The binder covered a patch of neighbouring β-strands and their adjoining loops on FabZ from Verrucomicrobiales, a 3-hydroxyacyl-[acyl-carrier-protein] dehydratase of bacterial fatty acid synthesis. The patch mixed hydrophobic side chains with exposed backbone and a few charged groups.

Target sequence: MSQPADLFQALSCLPHGPSFRFVDEITELVPGQSATGRWTLKGDEAFLTGHFPGQPILPGVIMIESLAQLGGVLAQSDRGDNPLKNLRLTAVRQFKILGTIPPGQTLTLQVRRDAVMPGLVQISGEILTADGAKIASGSIILSGEE

Starting design, an 86-residue minibinder: SDSEEALEELIEAMEDYLEEKLEKVERRSGENSKEKRKKVKKLMKKLINRPKKSYKELEKIMKKIVKAIKSAKDFDDLYAKLQKLQ

Predicted starting complex, target first:
């Protein structure tokens, strides 16, 4: 099991700026296999203003991005000093959204690496509420340069 | 089966990734031949869609194809390098 400092460092390697960061912490990381993260939808996020006026709810595309960010940490987690360059989300498959998430909710993000190829990482993931209900799941492909 | 479906999805992503990487050969050579690009694309698809599919076998051939793309001077050179992988 990774130590807390290692988990914080793994998250700090994400290239996203604060306004586009959708993972608050990594609570477990098994390098090259799986990762678990946590993210709280606070309610003051800019993307909630238009989604939807008077009824803020977490957009499904942000759910996908949150899993892709944690998936990116996982994809780089067993590469040492040789990370994939320009890692990008390049495919989303069979993504299902099973519920709505209002502000104030803390979400559990779970990802698993299904396969790795040169320049490609296949990841499956899910998002759960605090009480363990699954509210989203799907598969993604992250692509980069060796 | 679910694991067979997952493997087919990965192969589709590999095809897309490799086709995108052909732009590197175009830039390197100054070529824009659709005929030669299509010929290379067909051979790459053949190499990754072999009857015996496993993640380990796909990884091996993918590494060799990516290396060939990275080192080839032009599409004719790439085609010759890929033929050696059959």
């Amino acid at each position: 099991m990774s130590q807390p400092a290692d988990l914080f460092q793994a998250l700090s390697c994400l290239p996203h700026g604060p306004s586009f960061r959708f993972v608050d912490e990594i609570t477990e990381l098994v390098p090259g296999q799986s990762a678990t993260g946590r993210w709280t939808l606070k309610g003051d996020e800019a993307f909630l203003t238009g989604h939807f006026p008077g009824q803020p709810i977490l957009p499904g595309v942000i759910m996908i991005e949150s899993l892709a960010q944690l998936g990116g940490v996982l994809a780089q987690s067993d590469r040492g000093d040789n990370p994939l360059k320009n890692l990008r989300l390049t495919a989303v498959r069979q993504f299902k959204i099973l519920g709505t998430i209002p502000p104030g909710q803390t979400l559990t993000l779970q990802v698993r690496r299904d396969a790795v190829m040169p320049g490609l990482v296949q990841i499956s993931g899910e998002i759960l509420t605090a009480d363990g209900a699954k509210i989203a799941s799907g598969s993604i492909i992250l692509s980069g340069e060796e | 089966s679910d694991s067979e479906e997952a493997l087919e999805e990965l192969i589709e992503a590999m095809e897309d990734y490799l086709e995108e990487k052909l732009e590197k050969v175009e830039r390197r050579s100054g070529e824009n031949s659709k005929e030669k690009r299509k010929k290379v694309k067909k051979l790459m698809k053949k190499l990754i869609n072999r009857p015996k599919k496993s993640y380990k076998e796909l990884e091996k051939i993918m590494k060799k194809i990516v290396k060939a793309i990275k080192s080839a001077k032009d599409f004719d050179d790439l085609y010759a390098k890929l033929q050696k992988l059959q």

The binder's helix 1 lay against target residues Arg93, Gln94, Leu120 and Ile141 and reached the loop at Gly144 and Glu145. Helix 3 covered the target from Ala115 to Pro118, and both helices touched its Met117. Every structure and binding outcome here was computed, and none was measured. Each variant was built on the best design so far and compared with it.

Glu59Gln + Val66Glu, both in helix 3, gave a large predicted loss. Glu59 had rested against target Met117, while Val66 only grazed target Pro118. The variant could not be placed reliably, so its new contacts were unknown. A new charge near the nonpolar proline may have been costly, but the two substitutions were not separated.

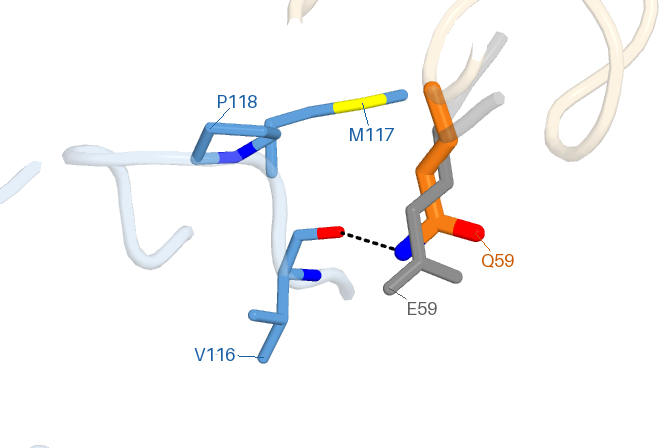
Glu59Gln beside target Val116, Met117 and Pro118, with the old side chain gray, the new one orange and the target's residues blue. Dashes in these pictures mark polar contacts in a single prediction; the discussion ignores those that don't recur across predictions.

With Tyr17Ile in helix 1, predicted binding was much weaker. The tyrosine had lain against target Gly119 and Leu120 and hydrogen-bonded to the backbone of Gly144. No dependable binding mode emerged, but a short, branched side chain with no hydroxyl presumably could neither span that surface nor supply the bond.

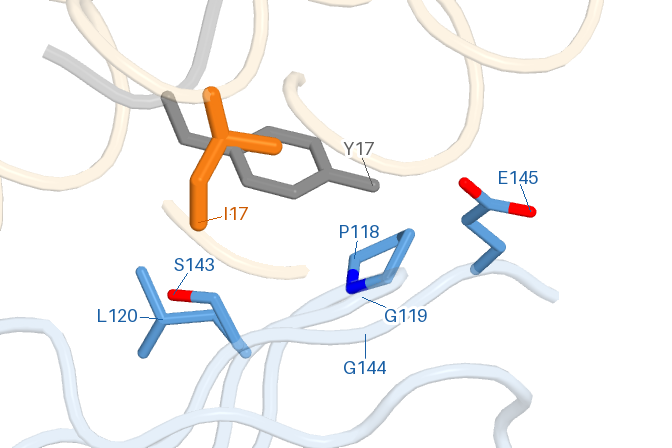
Tyr17Ile with target Gly119, Leu120 and Gly144.

Tyr55Phe + Glu59Trp was predicted to be damaging. In helix 3, residue 55 traded target Ala115 for Met117, and Trp59 added Pro118 to the Met117 contact that glutamate had made. Elsewhere, the binder's Leu10 lost Gln122, Met62 lost Met117 and Lys63 lost Pro118. The bulky indole may have displaced its neighbours, or the missing hydroxyl at 55 may have mattered.

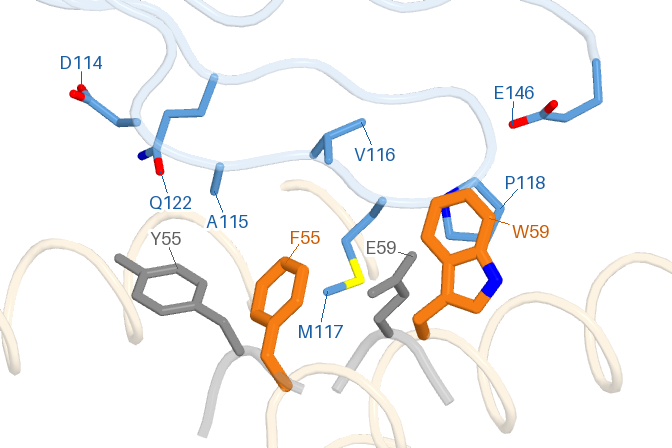
Tyr55Phe + Glu59Trp with target Ala115, Met117 and Pro118.

Glu9Asp + Met62Trp left predicted binding about the same. In helix 1, Asp9 still touched target Arg93 but exchanged the salt bridge for a hydrogen bond to Gln94. In helix 3, Trp62 kept methionine's contacts with target Met117 and Pro118, reached Leu120 and hydrogen-bonded to the Pro118 backbone. Both may have been neutral, or their effects may have cancelled, and neither was carried forward.

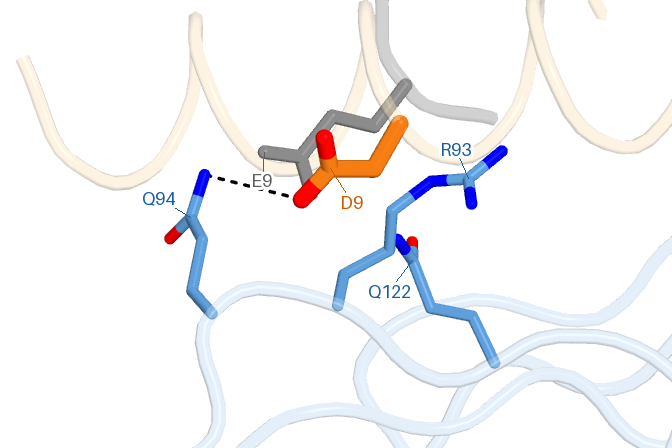
Glu9Asp with target Arg93, Gln94 and Gln122.

A large predicted loss followed Glu5Thr + Tyr17Val, and the binder's position became uncertain. Glu5, early in helix 1, had hydrogen-bonded to target Gln94, which threonine might be too short to reach. Valine shared isoleucine's likely shortcomings at position 17, though the pairing left each substitution's share unknown.

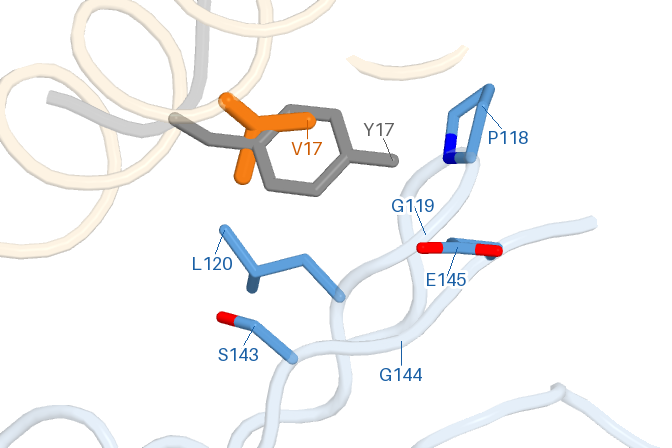
Tyr17Val with target Gly119, Leu120 and Gly144.

Leu10Glu + Tyr17Phe was predicted to be severely damaging, and no trustworthy complex was obtained. Leu10 had sat in helix 1 against target Met117 and Gln122, where a carboxylate would probably be costly to bury. Phenylalanine kept the ring at 17 but could not hydrogen-bond to Gly144 through its side chain. Since both changed together, this did not establish that the hydroxyl was essential.

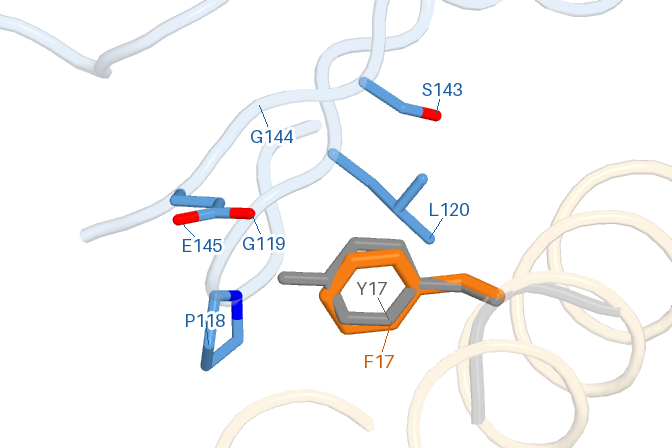
Tyr17Phe, with the variant overlaid on the earlier design's pose, near target Gly119, Leu120 and Gly144.

Predicted binding was weaker with Glu9Arg. The new side chain still lay against target Arg93, but the salt bridge disappeared, as did the contact between binder Leu10 and target Gln122. The Asp9 variant had also lacked that bridge, so placing two positive charges together seemed the likelier problem.

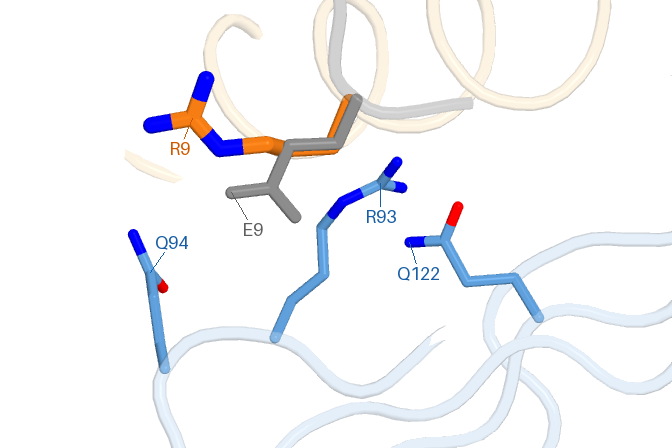
Glu9Arg with target Arg93, Gln94 and Gln122.

Leu10Ser + Leu58Arg produced a large predicted loss, with no clear docking position. These leucines had met target Met117 from helix 1 and helix 3 respectively. Swapping them for a small polar residue and a charged one plausibly stripped away much of the methionine's hydrophobic cover, and may also have disturbed packing between the helices.

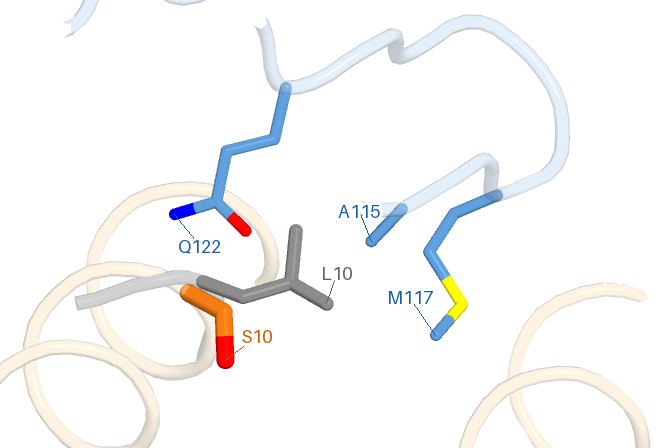
Leu10Ser, with the variant overlaid on the earlier design's pose, near target Ala115, Met117 and Gln122.

Tyr17Arg weakened predicted binding, though less drastically than isoleucine had. Again the complex was too uncertain to read contacts from. Arginine is long and can donate hydrogen bonds, but its flexible, charged side chain was probably a poor substitute for a phenol ring on target Gly119 and Leu120.

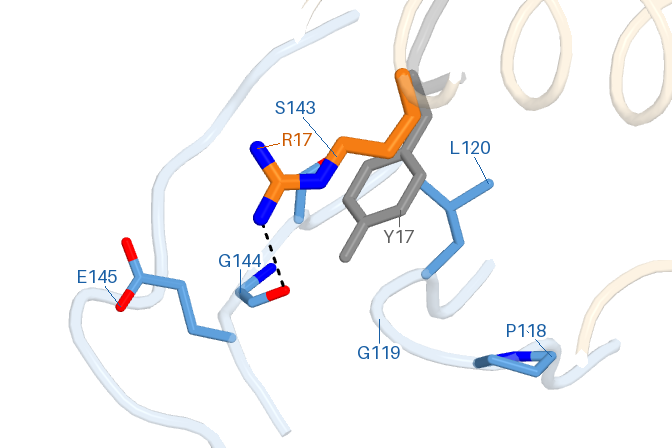
Tyr17Arg with target Gly119, Leu120 and Gly144.

Lys63Gln was predicted to be tolerated, without an advantage that would carry it forward. Both residues leaned from helix 3 onto target Pro118, suggesting that the contact relied on the side chain's methylene groups and had little need of its charge.

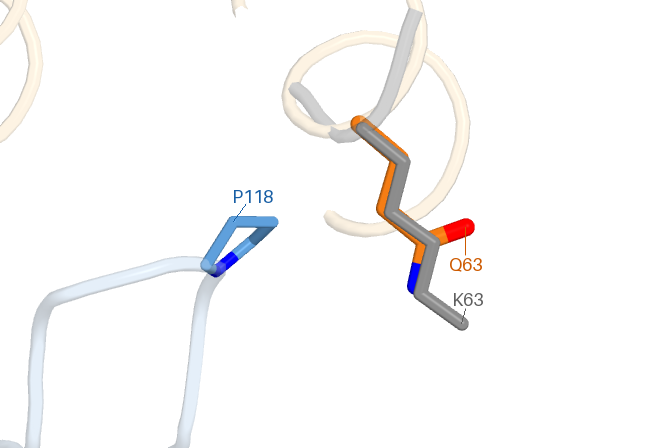
Lys63Gln beside target Pro118.

For Tyr17Gln + Tyr55Glu, predicted binding was far weaker and no reliable arrangement was found. The pair removed the ring on target Gly119 and Leu120 along with the ring on Ala115. Polar replacements probably suited these surfaces poorly, but the role of position 55 could not be separated from that of the already sensitive position 17.

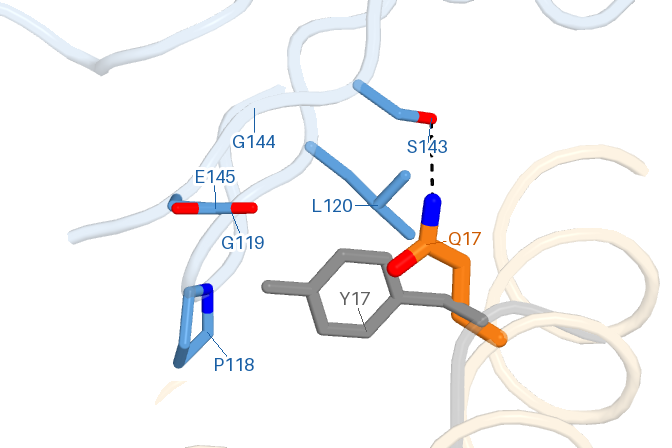
Tyr17Gln with target Gly119, Leu120 and Gly144.

Glu12Asn made little difference to predicted binding and was not kept. Glutamate had formed a salt bridge from helix 1 to target Arg93, which asparagine only brushed, and binder Met62 also lost its contact with Met117. The ion pair apparently added little, as is common when water competes for exposed charges.

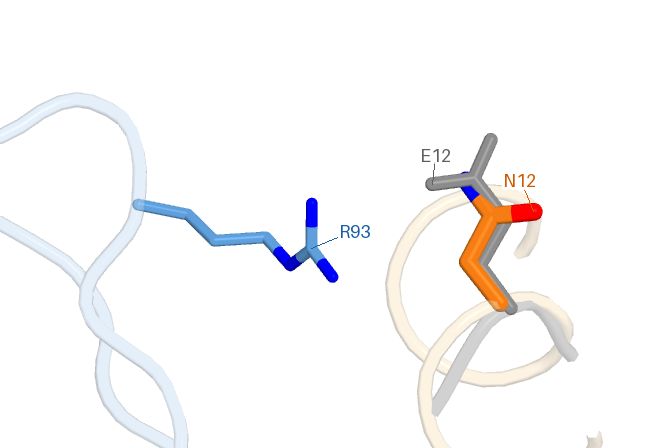
Glu12Asn beside target Arg93.

Lys21Arg was likewise predicted to be tolerated. Further along helix 1, lysine's salt bridge to target Glu145 gave way to a marginal contact, suggesting that this pairing also contributed little. The starting design remained the best so far.

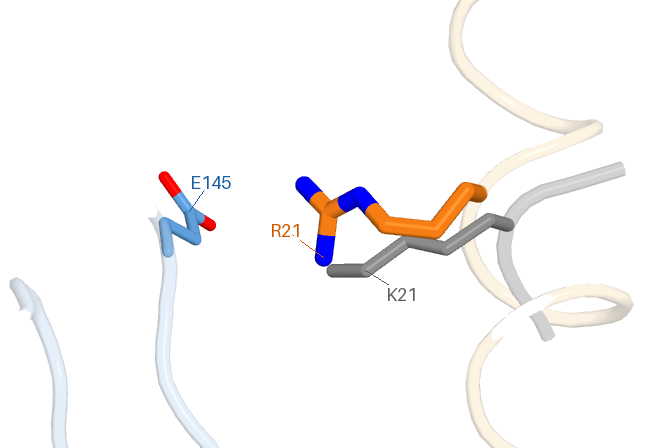
Lys21Arg beside target Glu145.

Glu59Tyr brought a predicted gain and became the best design so far. Where glutamate had touched only target Met117, tyrosine lay across Val116, Met117 and Pro118. Binder Tyr55 also gained a hydrogen bond to the Val116 backbone and a contact with Met117, although Leu10 lost Gln122. A flat ring seemed well matched to this nonpolar stretch. The earlier Trp59 variant had both a larger ring and no hydroxyl at 55, and either difference might explain the contrast.

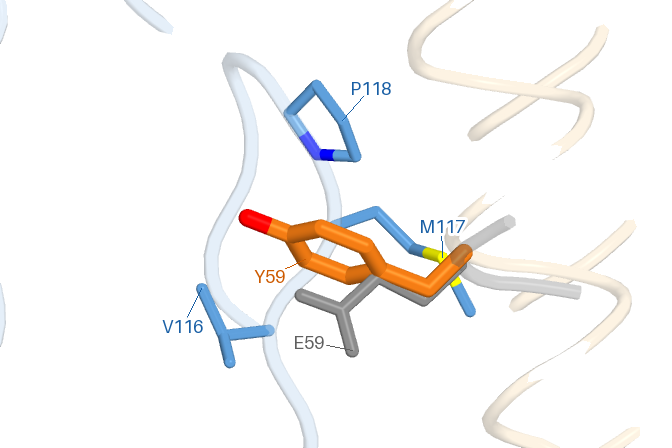
Glu59Tyr with target Val116, Met117 and Pro118.

Glu9Phe + Ser33Asp, added to the Tyr59 design, gave a large predicted gain, and both were carried forward. In that design, Glu9 had touched target Arg93 and hydrogen-bonded to Gln94. Phe9 instead spread over Ala91, Val92 and Arg93 on one strand and Ser139, Ile140 and Ile141 on another, while binder Leu10 regained Gln122. Residue 33, in a binder loop, made no lasting target contact as serine or aspartate. Burying the ring on the sheet was the likeliest explanation, although neither substitution was tested alone.

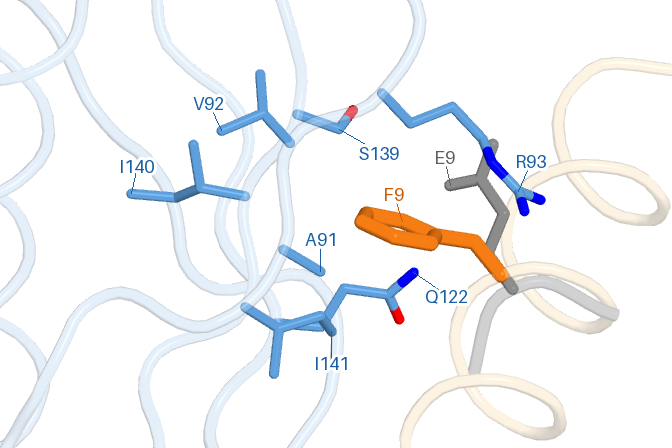
Glu9Phe with target Ala91, Val92, Arg93, Ser139, Ile140 and Ile141.

The reversion Tyr59Glu caused a predicted loss. Position 59 gave up target Val116 and Pro118 and kept only Met117. Over in helix 1, Glu12 lost its salt bridge to target Arg93, and Tyr17 lost a contact with Ser143. Tyrosine at 59 was therefore still favored with Phe9 and Asp33 present, and it stayed.

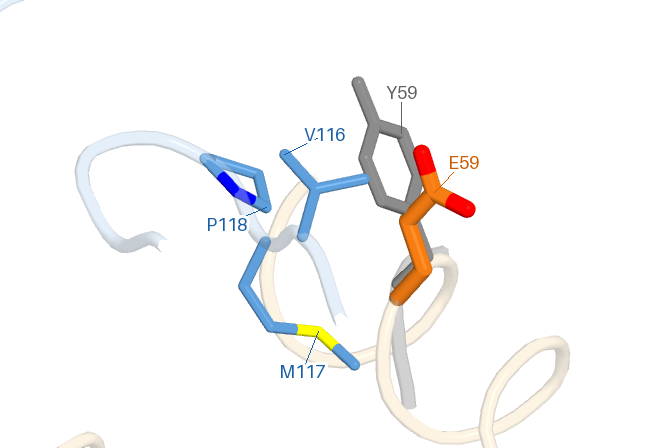
Tyr59Glu with target Val116, Met117 and Pro118.

Predicted binding was essentially unchanged by Lys41Arg, which was not retained. Neither side chain made steady contact with the target from this position in helix 2, and the swap preserved the charge.

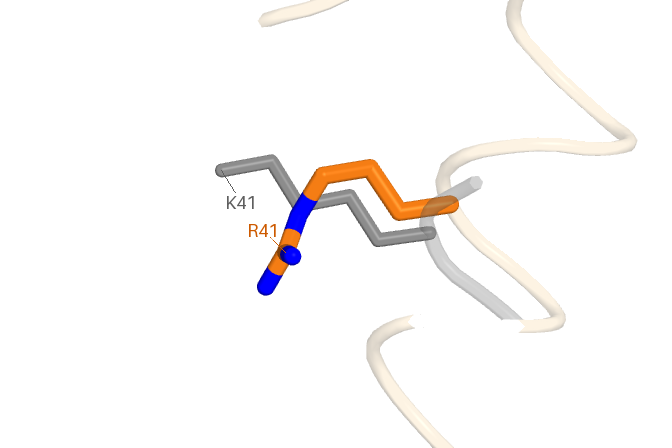
Lys41Arg, with no target residue close enough to be drawn.

Ala13Phe was predicted to be strongly damaging. Alanine had sat in helix 1 against target Ile141, and phenylalanine reached Thr90, Ala91 and Leu120 as well. However, binder Glu5 lost its hydrogen bond to Gln94, Leu10 lost Gln122 and Tyr17 lost Gly119. The ring probably wedged the helix out of position, gaining local contact at the expense of the fit on either side.

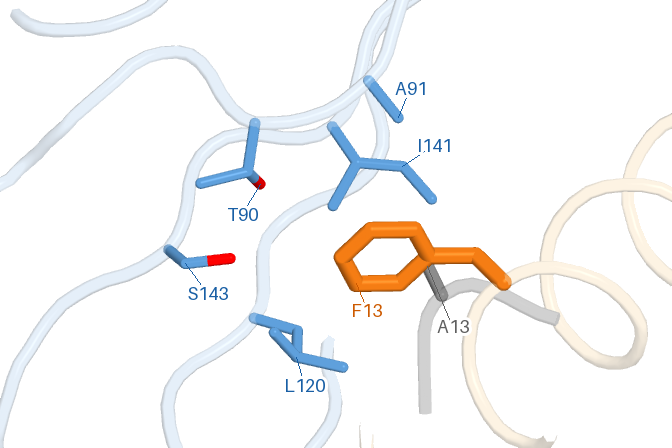
Ala13Phe with target Thr90, Ala91, Leu120 and Ile141.

The best design overall carried Glu9Phe + Ser33Asp + Glu59Tyr. Its interface was modelled with confidence, and its predicted binding was much stronger than that of the starting design.

Final sequence: SDSEEALEFLIEAMEDYLEEKLEKVERRSGENDKEKRKKVKKLMKKLINRPKKSYKELYKIMKKIVKAIKSAKDFDDLYAKLQKLQ

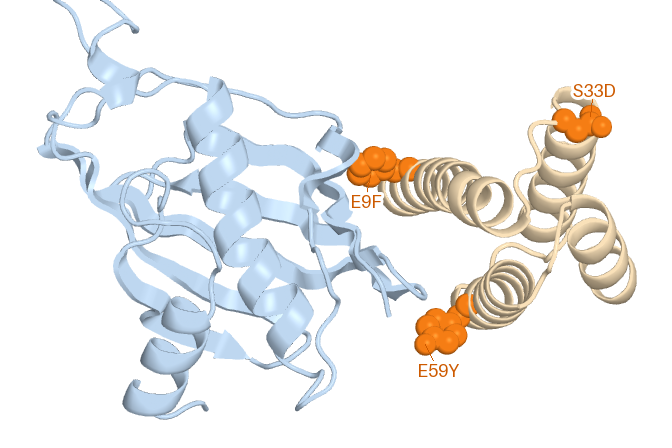
The whole final complex, with the target pale blue, the binder pale orange and the side chains that differ from the start as orange spheres.

For this target, the predictions favored aromatic rings at specific binder positions: Tyr17 on Gly119 and Leu120 with a hydrogen bond to the Gly144 backbone, Tyr59 across Val116 to Pro118, and probably Phe9 on the strands bearing Ala91 and Ile141. They favored keeping position 13 small where helix 1 passed over Ile141. They were also consistent with a need for hydrophobic cover around target Met117, supplied by the binder's Leu10, Met14, Leu58 and Met62, although Leu10 and Leu58 were changed only in double variants and Met14 was never varied. The salt bridges from positions 12 and 21 and the charge at 63 appeared negotiable. The changes they argued against were replacing Tyr17, putting a positive charge at 9 beside target Arg93, adding bulk at 13 and, more tentatively, introducing polar or charged side chains at 10 and 58.